The site treated here, on a cytoplasmic protein from Archangium, poses a mixed chemical problem. Much of it is greasy: valines, leucines, an isoleucine and a phenylalanine offer surface that a binder can cover with nonpolar side chains. Running through it, however, are stretches of exposed backbone that want hydrogen bonds, and a few charged residues. A binder has to cover the first without leaving the second unsatisfied.

The binder is a nanobody, a single antibody domain that makes contact mostly through three loops, CDR1, CDR2 and CDR3. Both chains are numbered sequentially from their first residue. The structures and the outcomes below are all computed; no change has been tested at the bench.

Target sequence: MFRRVRLNRMLGLGVVALAGLLTACGGELPQGGTAELASSAAALEAETARPKAMIVYSPKGKVSDDGFVNLGAPENLGGEVLEGNPQIFARIDYARGPVAAGLFKATKGKIRIHFPFTEHATILEGEVTLTDEAGNTHKYKAGDSYFIRQGQVILWEVKGKEVIKSFFNTVEAP

Starting binder: QVQLVESGGGLVQAGGSLRLSCAASGSLEDFFFVGWYRQAPGKQRELVAAIILGRIIIYADSVKGRFTLSRDNAKNTVYLQMNSLKPEDTAVYYCNVFSQEQYWGQGTQVTVSS

Predicted starting complex, target first:
Amino acid sequence: MFRRVRLNRMLGLGVVALAGLLTACGGELPQGGTAELASSAAALEAETARPKAMIVYSPKGKVSDDGFVNLGAPENLGGEVLEGNPQIFARIDYARGPVAAGLFKATKGKIRIHFPFTEHATILEGEVTLTDEAGNTHKYKAGDSYFIRQGQVILWEVKGKEVIKSFFNTVEAP
Amino acid sequence: QVQLVESGGGLVQAGGSLRLSCAASGSLEDFFFVGWYRQAPGKQRELVAAIILGRIIIYADSVKGRFTLSRDNAKNTVYLQMNSLKPEDTAVYYCNVFSQEQYWGQGTQVTVSS
Repeated sequence: MFRRVRLNRMLGLGVVALAGLLTACGGELPQGGTAELASSAAALEAETARPKAMIVYSPKGKVSDDGFVNLGAPENLGGEVLEGNPQIFARIDYARGPVAAGLFKATKGKIRIHFPFTEHATILEGEVTLTDEAGNTHKYKAGDSYFIRQGQVILWEVKGKEVIKSFFNTVEAP
Repeated sequence: QVQLVESGGGLVQAGGSLRLSCAASGSLEDFFFVGWYRQAPGKQRELVAAIILGRIIIYADSVKGRFTLSRDNAKNTVYLQMNSLKPEDTAVYYCNVFSQEQYWGQGTQVTVSS
């Protein structure tokens, strides 16, 4: 395991600014050393702030309802309801900049979604049937995964009570 | 622990404008969802506008074209510009952010007189 955390607290930006006089020409030692020290200080701060435990996404058990935030109707995320009165929920386990990971729940209904992010997801509970713009239809059950690019239009249909997925998504750079 | 401080509410005549502000004690770039809800007396709290992952902007249908959500990352502040206000916009407006944890402001009253 390679860890970048060191308790070499050369203050990041301040120290980098001083070393900038030495590294303006691209010298390896001043920039490398200063960058490594600044990176080590930043990595130490990140390590002290980050969780120590991994999060398990398993399709083999019941997903806890803890931590889900009610996002309401799909229109609140730009979806179009075609059938039923589906409601959506999310538990965000990680978010930084354009990237997020966590859980998403949708109840019974049919939604047209213009995907606002590129997403890899795995179904953990229930089933969802997705139809893409090419007309391909696939039913996803617990353990099944998909990959959808930002901008793809998907028909999202839940016939049972609800579906729960784990996801990793990003908003692509313009 | 993130603290949210709302300001900019008040009394305004129909057709008028207000700008709400929500200053956060931490970086807004670390939240999945940054936005505004409102709750009128006797009604459920409803989404008004949000920024998701810093780039996806969503408005409730009832406010599209009249309200504009923006943010200033340097000040860790999100803004709701409310134009063409109607009496039905009368509510307490709440700043909301969430990621692993969810935080709410204390709310700011907006009252639109007919």

In the starting model, binder CDR1 placed F32 against target I92 and A100, while the backbone of E29 hydrogen-bonded with the backbone of G97. In CDR2, I52 covered L77, L53 covered P98, V99, A100 and V171, and I56 covered P116, F117 and V171. I58 packed against N76, as did L47 from the framework. In CDR3, F98 lay on V69, L71 and I92, and Q100 hydrogen-bonded to D93 and, backbone to backbone, with I92. Each variant below was built on the best design so far.

The first variant was F32S + I58A + F98P, one change in each loop. Binding was evaluated computationally for the trio, which was predicted to hurt binding badly, so the starting design stayed in place. F32 and F98 had covered the greasy surface around I92, and I58 had packed on N76. The variant gave no reliable pose, so its new contacts cannot be read. A likely reason is the loss of nonpolar bulk at all three positions, though their shares cannot be separated.

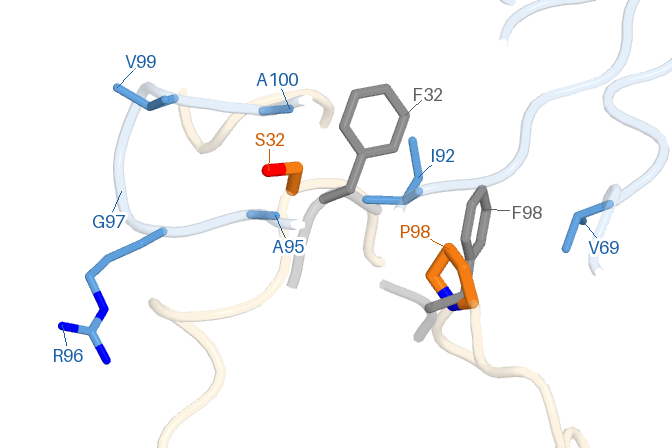
F32S and F98P near target V69, I92 and A100, with the old side chains gray, the new ones orange and the target's residues blue. Throughout, dashed lines are the polar contacts of just the one model drawn; only those that persist from model to model count as bonds in the text.

The next variant carried one change, F98L in CDR3. Here F98L was predicted to raise binding, and it became the best design so far. F98 had packed on V69, L71 and I92; L98 kept V69 and I92 but gave up L71, and the pose shifted. The contact list alone does not explain the gain. Leucine is smaller than phenylalanine yet still nonpolar, so it may simply have fitted this greasy patch better.

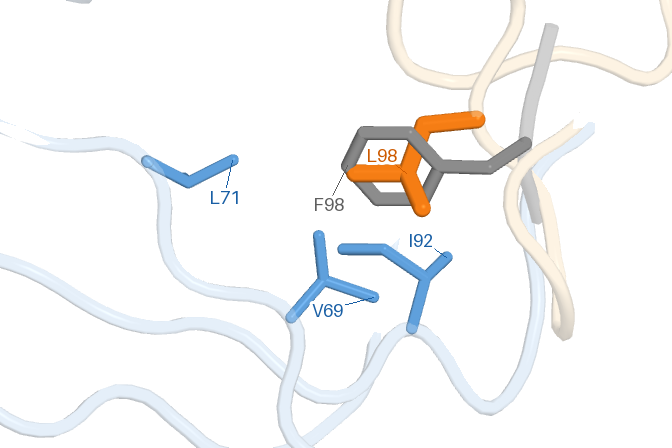
F98L beside target V69, L71 and I92.

The third variant joined D30N and F33W in CDR1 to L98Y in CDR3. The binder's predicted affinity, compared with the best design so far, decreased greatly, and the changes were dropped. On paper the contacts grew: W33 packed on N76, which F33 had only grazed, and Y98 kept V69 and I92 while its side chain hydrogen-bonded to the backbone of A90 and I92. I58 also came to pack on N76. N30 still brushed A95 but no longer R96. One possible cost is the loss of aspartate's negative charge near R96, but the contacts do not account for so large a drop.

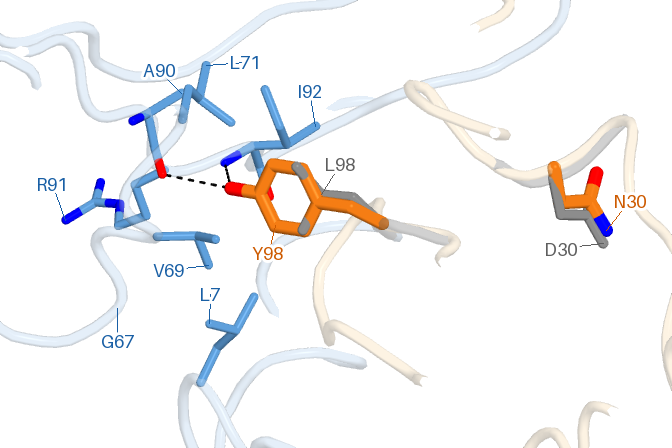
L98Y and D30N, with target V69, I92 and A90 among the residues drawn.

F32I, in CDR1, was tried alone. Its predicted effect was unfavorable for binding, so F32 was kept. I32 still packed on I92 and A100, as F32 had. Elsewhere the pose shifted: L98 gained L71, while Q100 lost its packing on D93. Because this was a single change, the loss can be assigned to it. The inference is that isoleucine, without an aromatic ring, filled the space between binder and target less well.

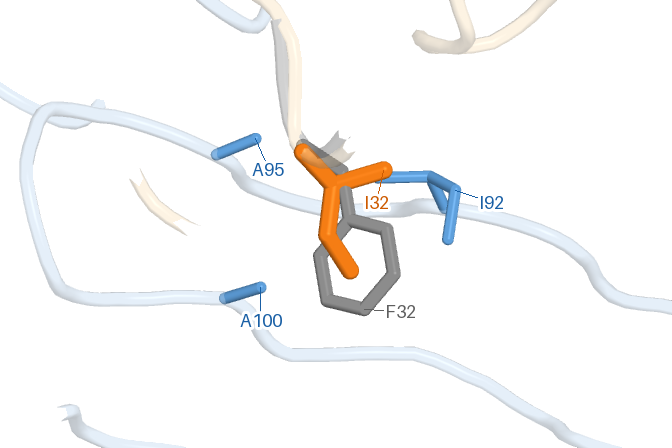
F32I beside target I92, A95 and A100.

The same position changed again in F32W + S99I, the second change lying in CDR3. In this variant, the binder's predicted hold on the target was much weaker, and neither change was carried forward. F32 had packed on I92 and A100, and S99 had only skimmed I92. No trustworthy pose was found for the variant, so there were no new contacts to compare. Both replacements are bulkier than what they replaced, and crowding is a plausible cause, but the pair cannot be split.

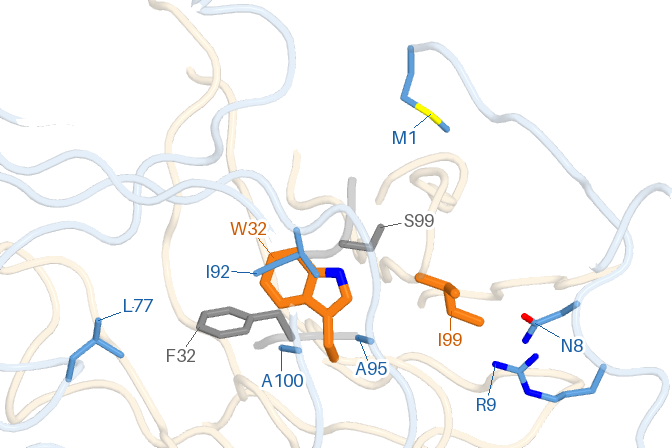
F32W and S99I, with target I92, A95 and A100 among the residues drawn.

Next came E29D in CDR1 with S99G in CDR3. Binding was evaluated computationally for this pair, which was predicted to help binding, and both changes entered the best design so far. D29 kept the backbone-to-backbone hydrogen bond with G97 and now packed on that glycine as well. G99 still lightly touched I92, just as S99 had. The pose shifted, and both new side chains are smaller than the old, which may have eased the fit. Neither change can claim the gain on its own.

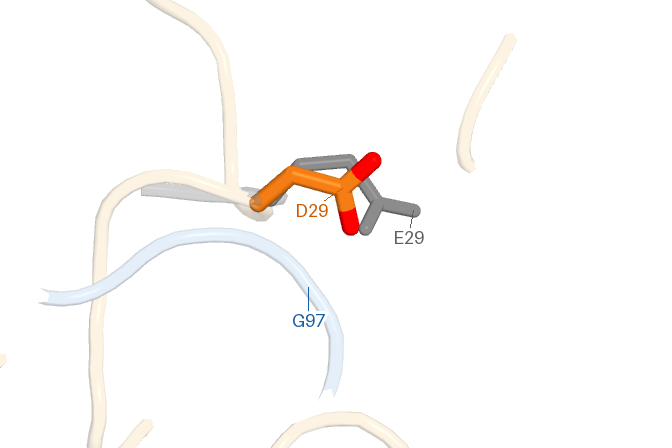
E29D beside target G97.

D30K + G99R put a positive charge into CDR1 and another into CDR3. Here the pair was predicted to lower binding severely, and the best design so far was unchanged. Before, D30 had brushed A95 and G99 had brushed I92. The variant produced no dependable pose. The target's R96 lies close to position 30, so repulsion between like charges is one reasonable inference, with the long arginine at position 99 a second suspect.

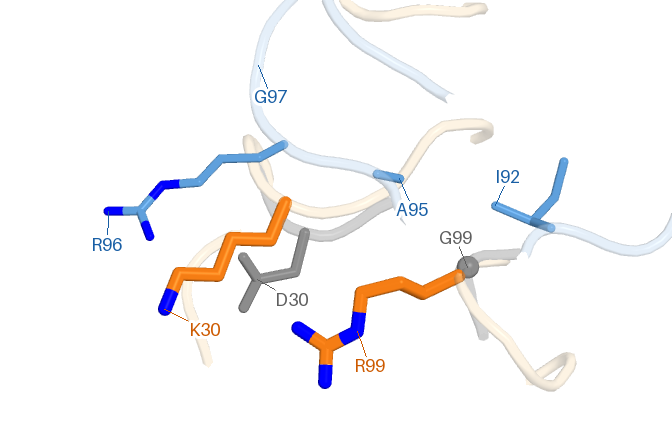
D30K and G99R near target I92, A95, R96 and G97.

The eighth variant paired F32V in CDR1 with L53R in CDR2. Its predicted affinity, relative to the best design so far, fell sharply, and both changes were discarded. V32 kept I92 but lost A100. L53 had packed on P98, V99, A100, F117 and V171; R53 kept only V171 from that group, while its side chain hydrogen-bonded to N169 and to the backbone of P98. D29 also lost its packing on G97. It seems likely that the new polar bonds did not repay the lost nonpolar cover, although F32V may have contributed.

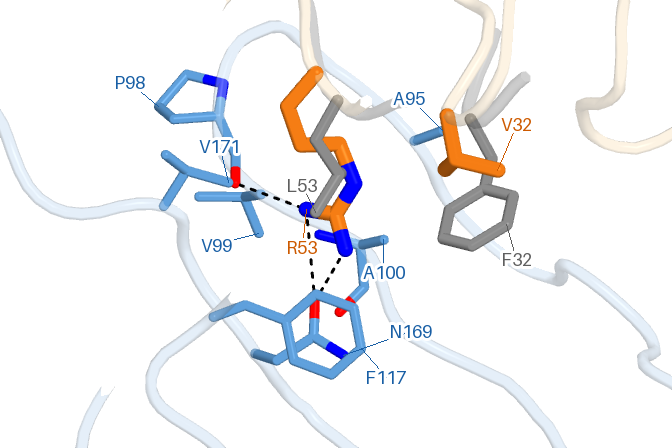
L53R and F32V, with target P98, V99, A100, F117, N169 and V171 among the residues drawn.

I58T in CDR2 was combined with G99K in CDR3. The predicted effect was strongly unfavorable for binding, and I58 and G99 remained. I58 had made light contact with E75, N76, L77 and G78; T58 made no lasting contact with the target. K99 still only touched I92. Around them, Q102 gained packing on V69 and Q100 lost its packing on D93. The shorter threonine probably left this end of CDR2 unsupported, but a charged lysine arrived at the same time.

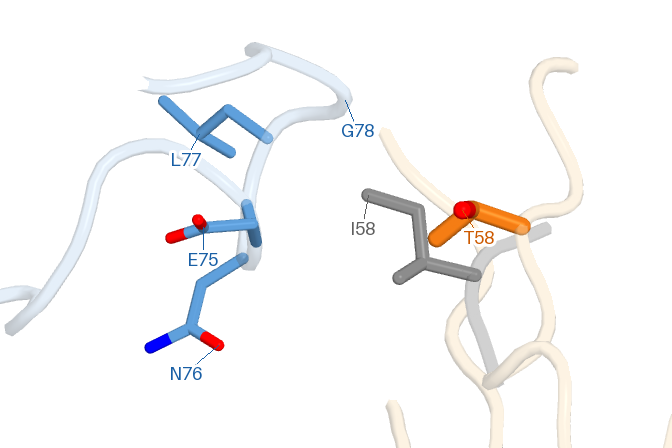
I58T beside target E75, N76, L77 and G78.

F33V in CDR1 and L98I in CDR3 came next, both swaps between nonpolar residues. In this variant, the binder's hold on the target was predicted to be far weaker, so the best design so far stood. V33 lost the slight contact that F33 had made with N76. I98 kept V69 but no longer packed on I92. Isoleucine and leucine are equally greasy, so side-chain shape may have mattered at position 98, though the pairing leaves that unproven.

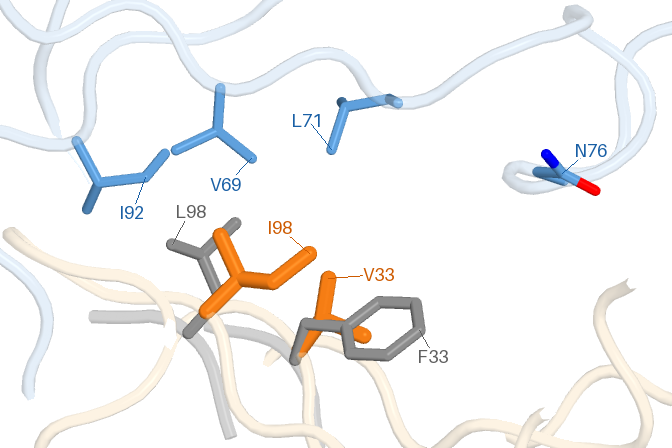
L98I and F33V near target V69, L71, N76 and I92.

R55S in CDR2 was then tried with G99P in CDR3. Binding was evaluated computationally for the two together, which were predicted to hurt binding greatly, and neither was kept. R55 had packed on V171 and hydrogen-bonded to the backbone of E172; S55 merely grazed V171. P99 gained packing on I92, but the pose shifted, and D29 lost its packing on G97, L53 its contact with A100, and Q100 its hydrogen bond to the D93 backbone. Proline's rigidity may have disturbed CDR3, but the pair does not settle it.

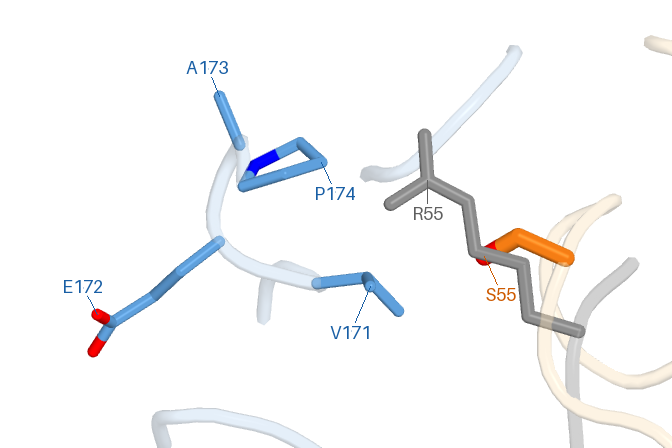
R55S near target V171, E172, A173 and P174.

R55S returned with two other changes, I58N in CDR2 and Q102E in CDR3. Here the trio was predicted to raise binding, and all three changes were carried forward. S55 again gave up arginine's bond to the E172 backbone and its packing on V171. N58, in place of an isoleucine that had made only light contact, hydrogen-bonded through its side chain to the backbone of E75 and N76. E102 grazed V69 as Q102 had. Asparagine's polar side chain suits exposed backbone, which makes I58N the likeliest contributor, but the three were not tested apart.

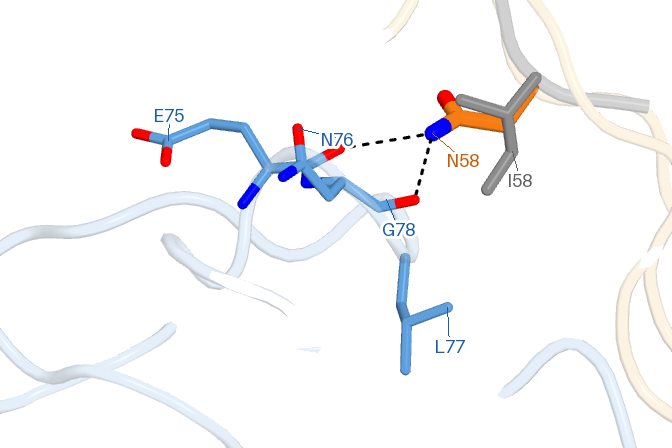
I58N beside target E75, N76, L77 and G78.

F33L in CDR1 and I56V in CDR2 each exchanged one nonpolar residue for another. The predicted affinity, against the best design so far, was about maintained, so that design was retained. F33 had by now been packing on L77, which L33 only brushed. V56 still packed on P116 but lost F117 and V171. Since both new residues remained nonpolar, the greasy character of the contact probably survived, even with less surface covered.

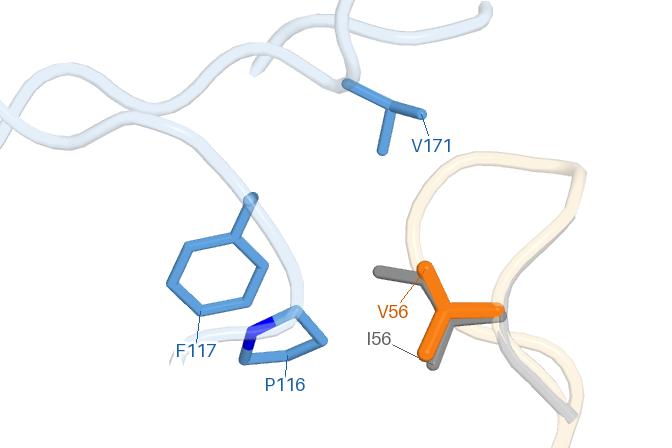
I56V beside target P116, F117 and V171.

S55E, in CDR2, was tried alone. Its predicted effect was roughly neutral for binding, and S55 was kept. E55 packed on V171, where S55 had made only slight contact, yet this brought no clear gain. The inference is that position 55 sits where extra side-chain reach counts for little.

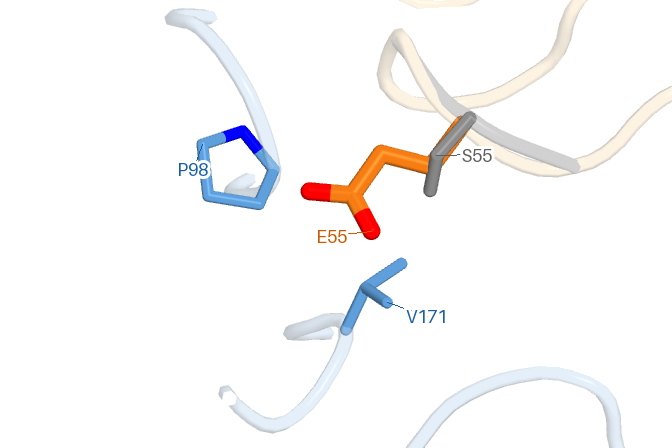
S55E near target P98 and V171.

D29E + F32Y made two conservative changes in CDR1. In this variant, the binder's hold on the target was predicted to be about unchanged, and the best design so far stayed. E29 kept the backbone-to-backbone hydrogen bond with G97 but not the packing on it. Y32 held the same two partners as F32, I92 and A100. The acid and the aromatic ring were both preserved, which probably explains the small effect.

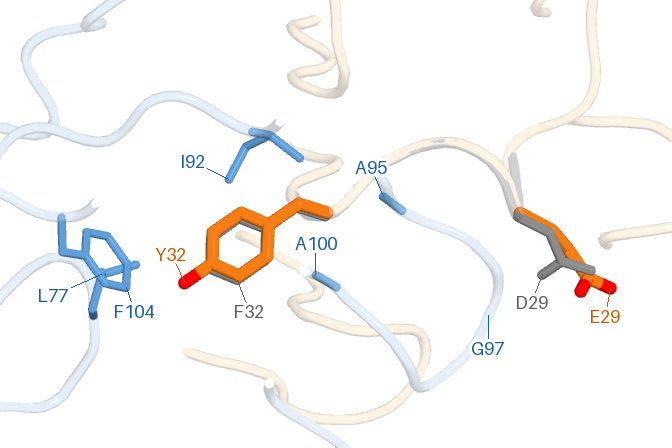
F32Y and D29E, with target I92, G97 and A100 among the residues drawn.

G54Q + S55R changed two neighbors in CDR2. Binding was evaluated computationally for the pair, which was predicted to hurt binding, and both were set aside. Q54 packed on G97, which G54 had only touched, and R55 packed on V171. At the same time the pose shifted and D29 lost its packing on G97. Two larger side chains may have crowded this turn of the loop, but the contacts do not show which one cost more.

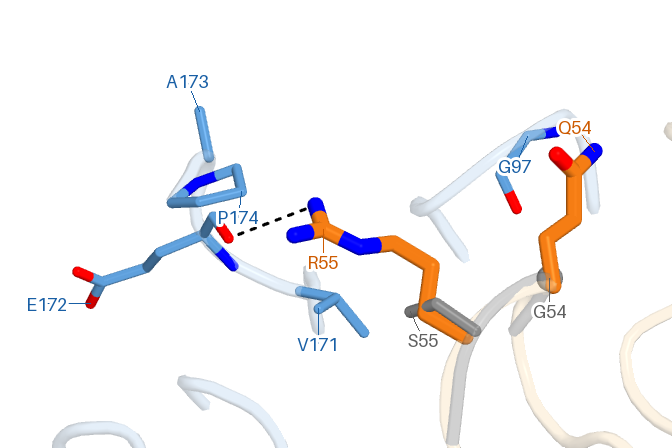
S55R and G54Q, with target G97, V171 and E172 among the residues drawn.

The last variant made three changes in CDR1: D29I + F31P + F33W. Here the trio was predicted to lower binding, and none was adopted. I29 lost both the backbone hydrogen bond and the packing with G97, keeping only a light touch on R96. P31 brushed A95 as F31 had, and W33 packed on N76 as well as L77. D30 gained packing on R96 and a side-chain hydrogen bond to the G97 backbone. These gains evidently did not compensate, perhaps because the acid at position 29 was gone, though three changes together leave the cause open.

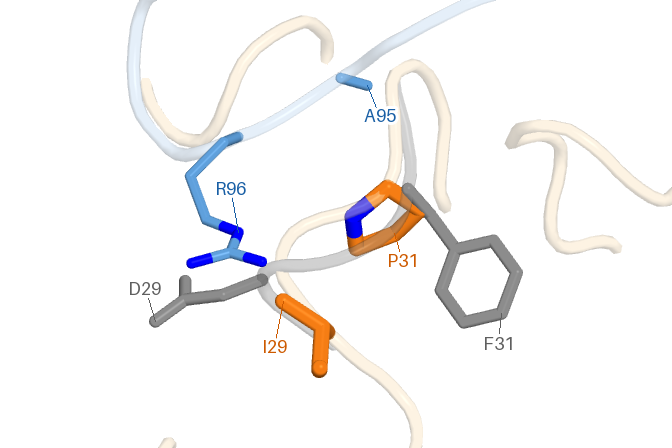
D29I and F31P near target A95 and R96.

The overall best was therefore the variant that brought in R55S, I58N and Q102E on top of F98L, E29D and S99G. It was predicted to bind far better than the starting design, with a confidently modelled interface that also included a salt bridge between D30 and target R96.

Final binder: QVQLVESGGGLVQAGGSLRLSCAASGSLDDFFFVGWYRQAPGKQRELVAAIILGSIINYADSVKGRFTLSRDNAKNTVYLQMNSLKPEDTAVYYCNVLGQEEYWGQGTQVTVSS

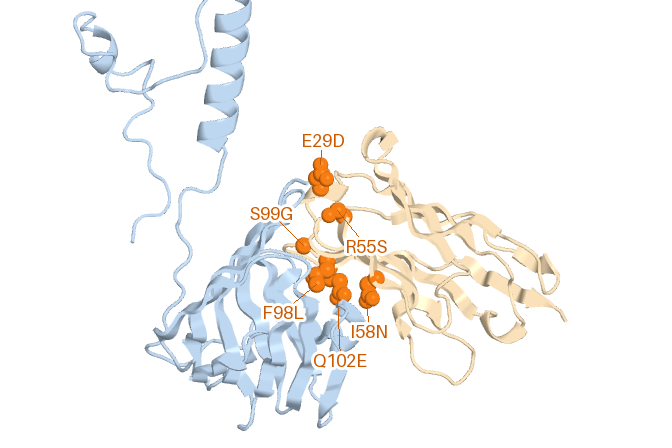
The whole final complex, with the target pale blue, the binder pale orange and the side chains that differ from the start shown as orange spheres.

Taken together, the predictions favor a binder that lays nonpolar side chains on the target's greasy patches and saves polar ones for its exposed backbone. Position 32 wants an aromatic ring of moderate size against I92 and A100: phenylalanine served, tyrosine was tolerated in a pair, and isoleucine alone was worse. Position 98 favors leucine over phenylalanine on V69 and I92, the clearest single gain; tyrosine, isoleucine and proline appeared there only in losing combinations. L53 and I56 cover the patch formed by P98, V99, A100, P116, F117 and V171. Valine was tolerated at 56, while arginine at 53 came with a large loss.

At position 58, asparagine is favored for its bonds to the backbone of E75 and N76, whereas alanine and threonine fell in losing groups. Position 29 seems to want a short or medium acid beside G97, and position 30 is best left as aspartate, facing R96. Position 99 appears to need something small, since isoleucine, arginine, lysine and proline all accompanied large losses. Position 55 is forgiving of serine or glutamate. The things to avoid are positive charge near R96, polar replacements in the greasy patches and bulk at position 99. Most of these cautions rest on changes made together, so testing them singly would be the natural next step.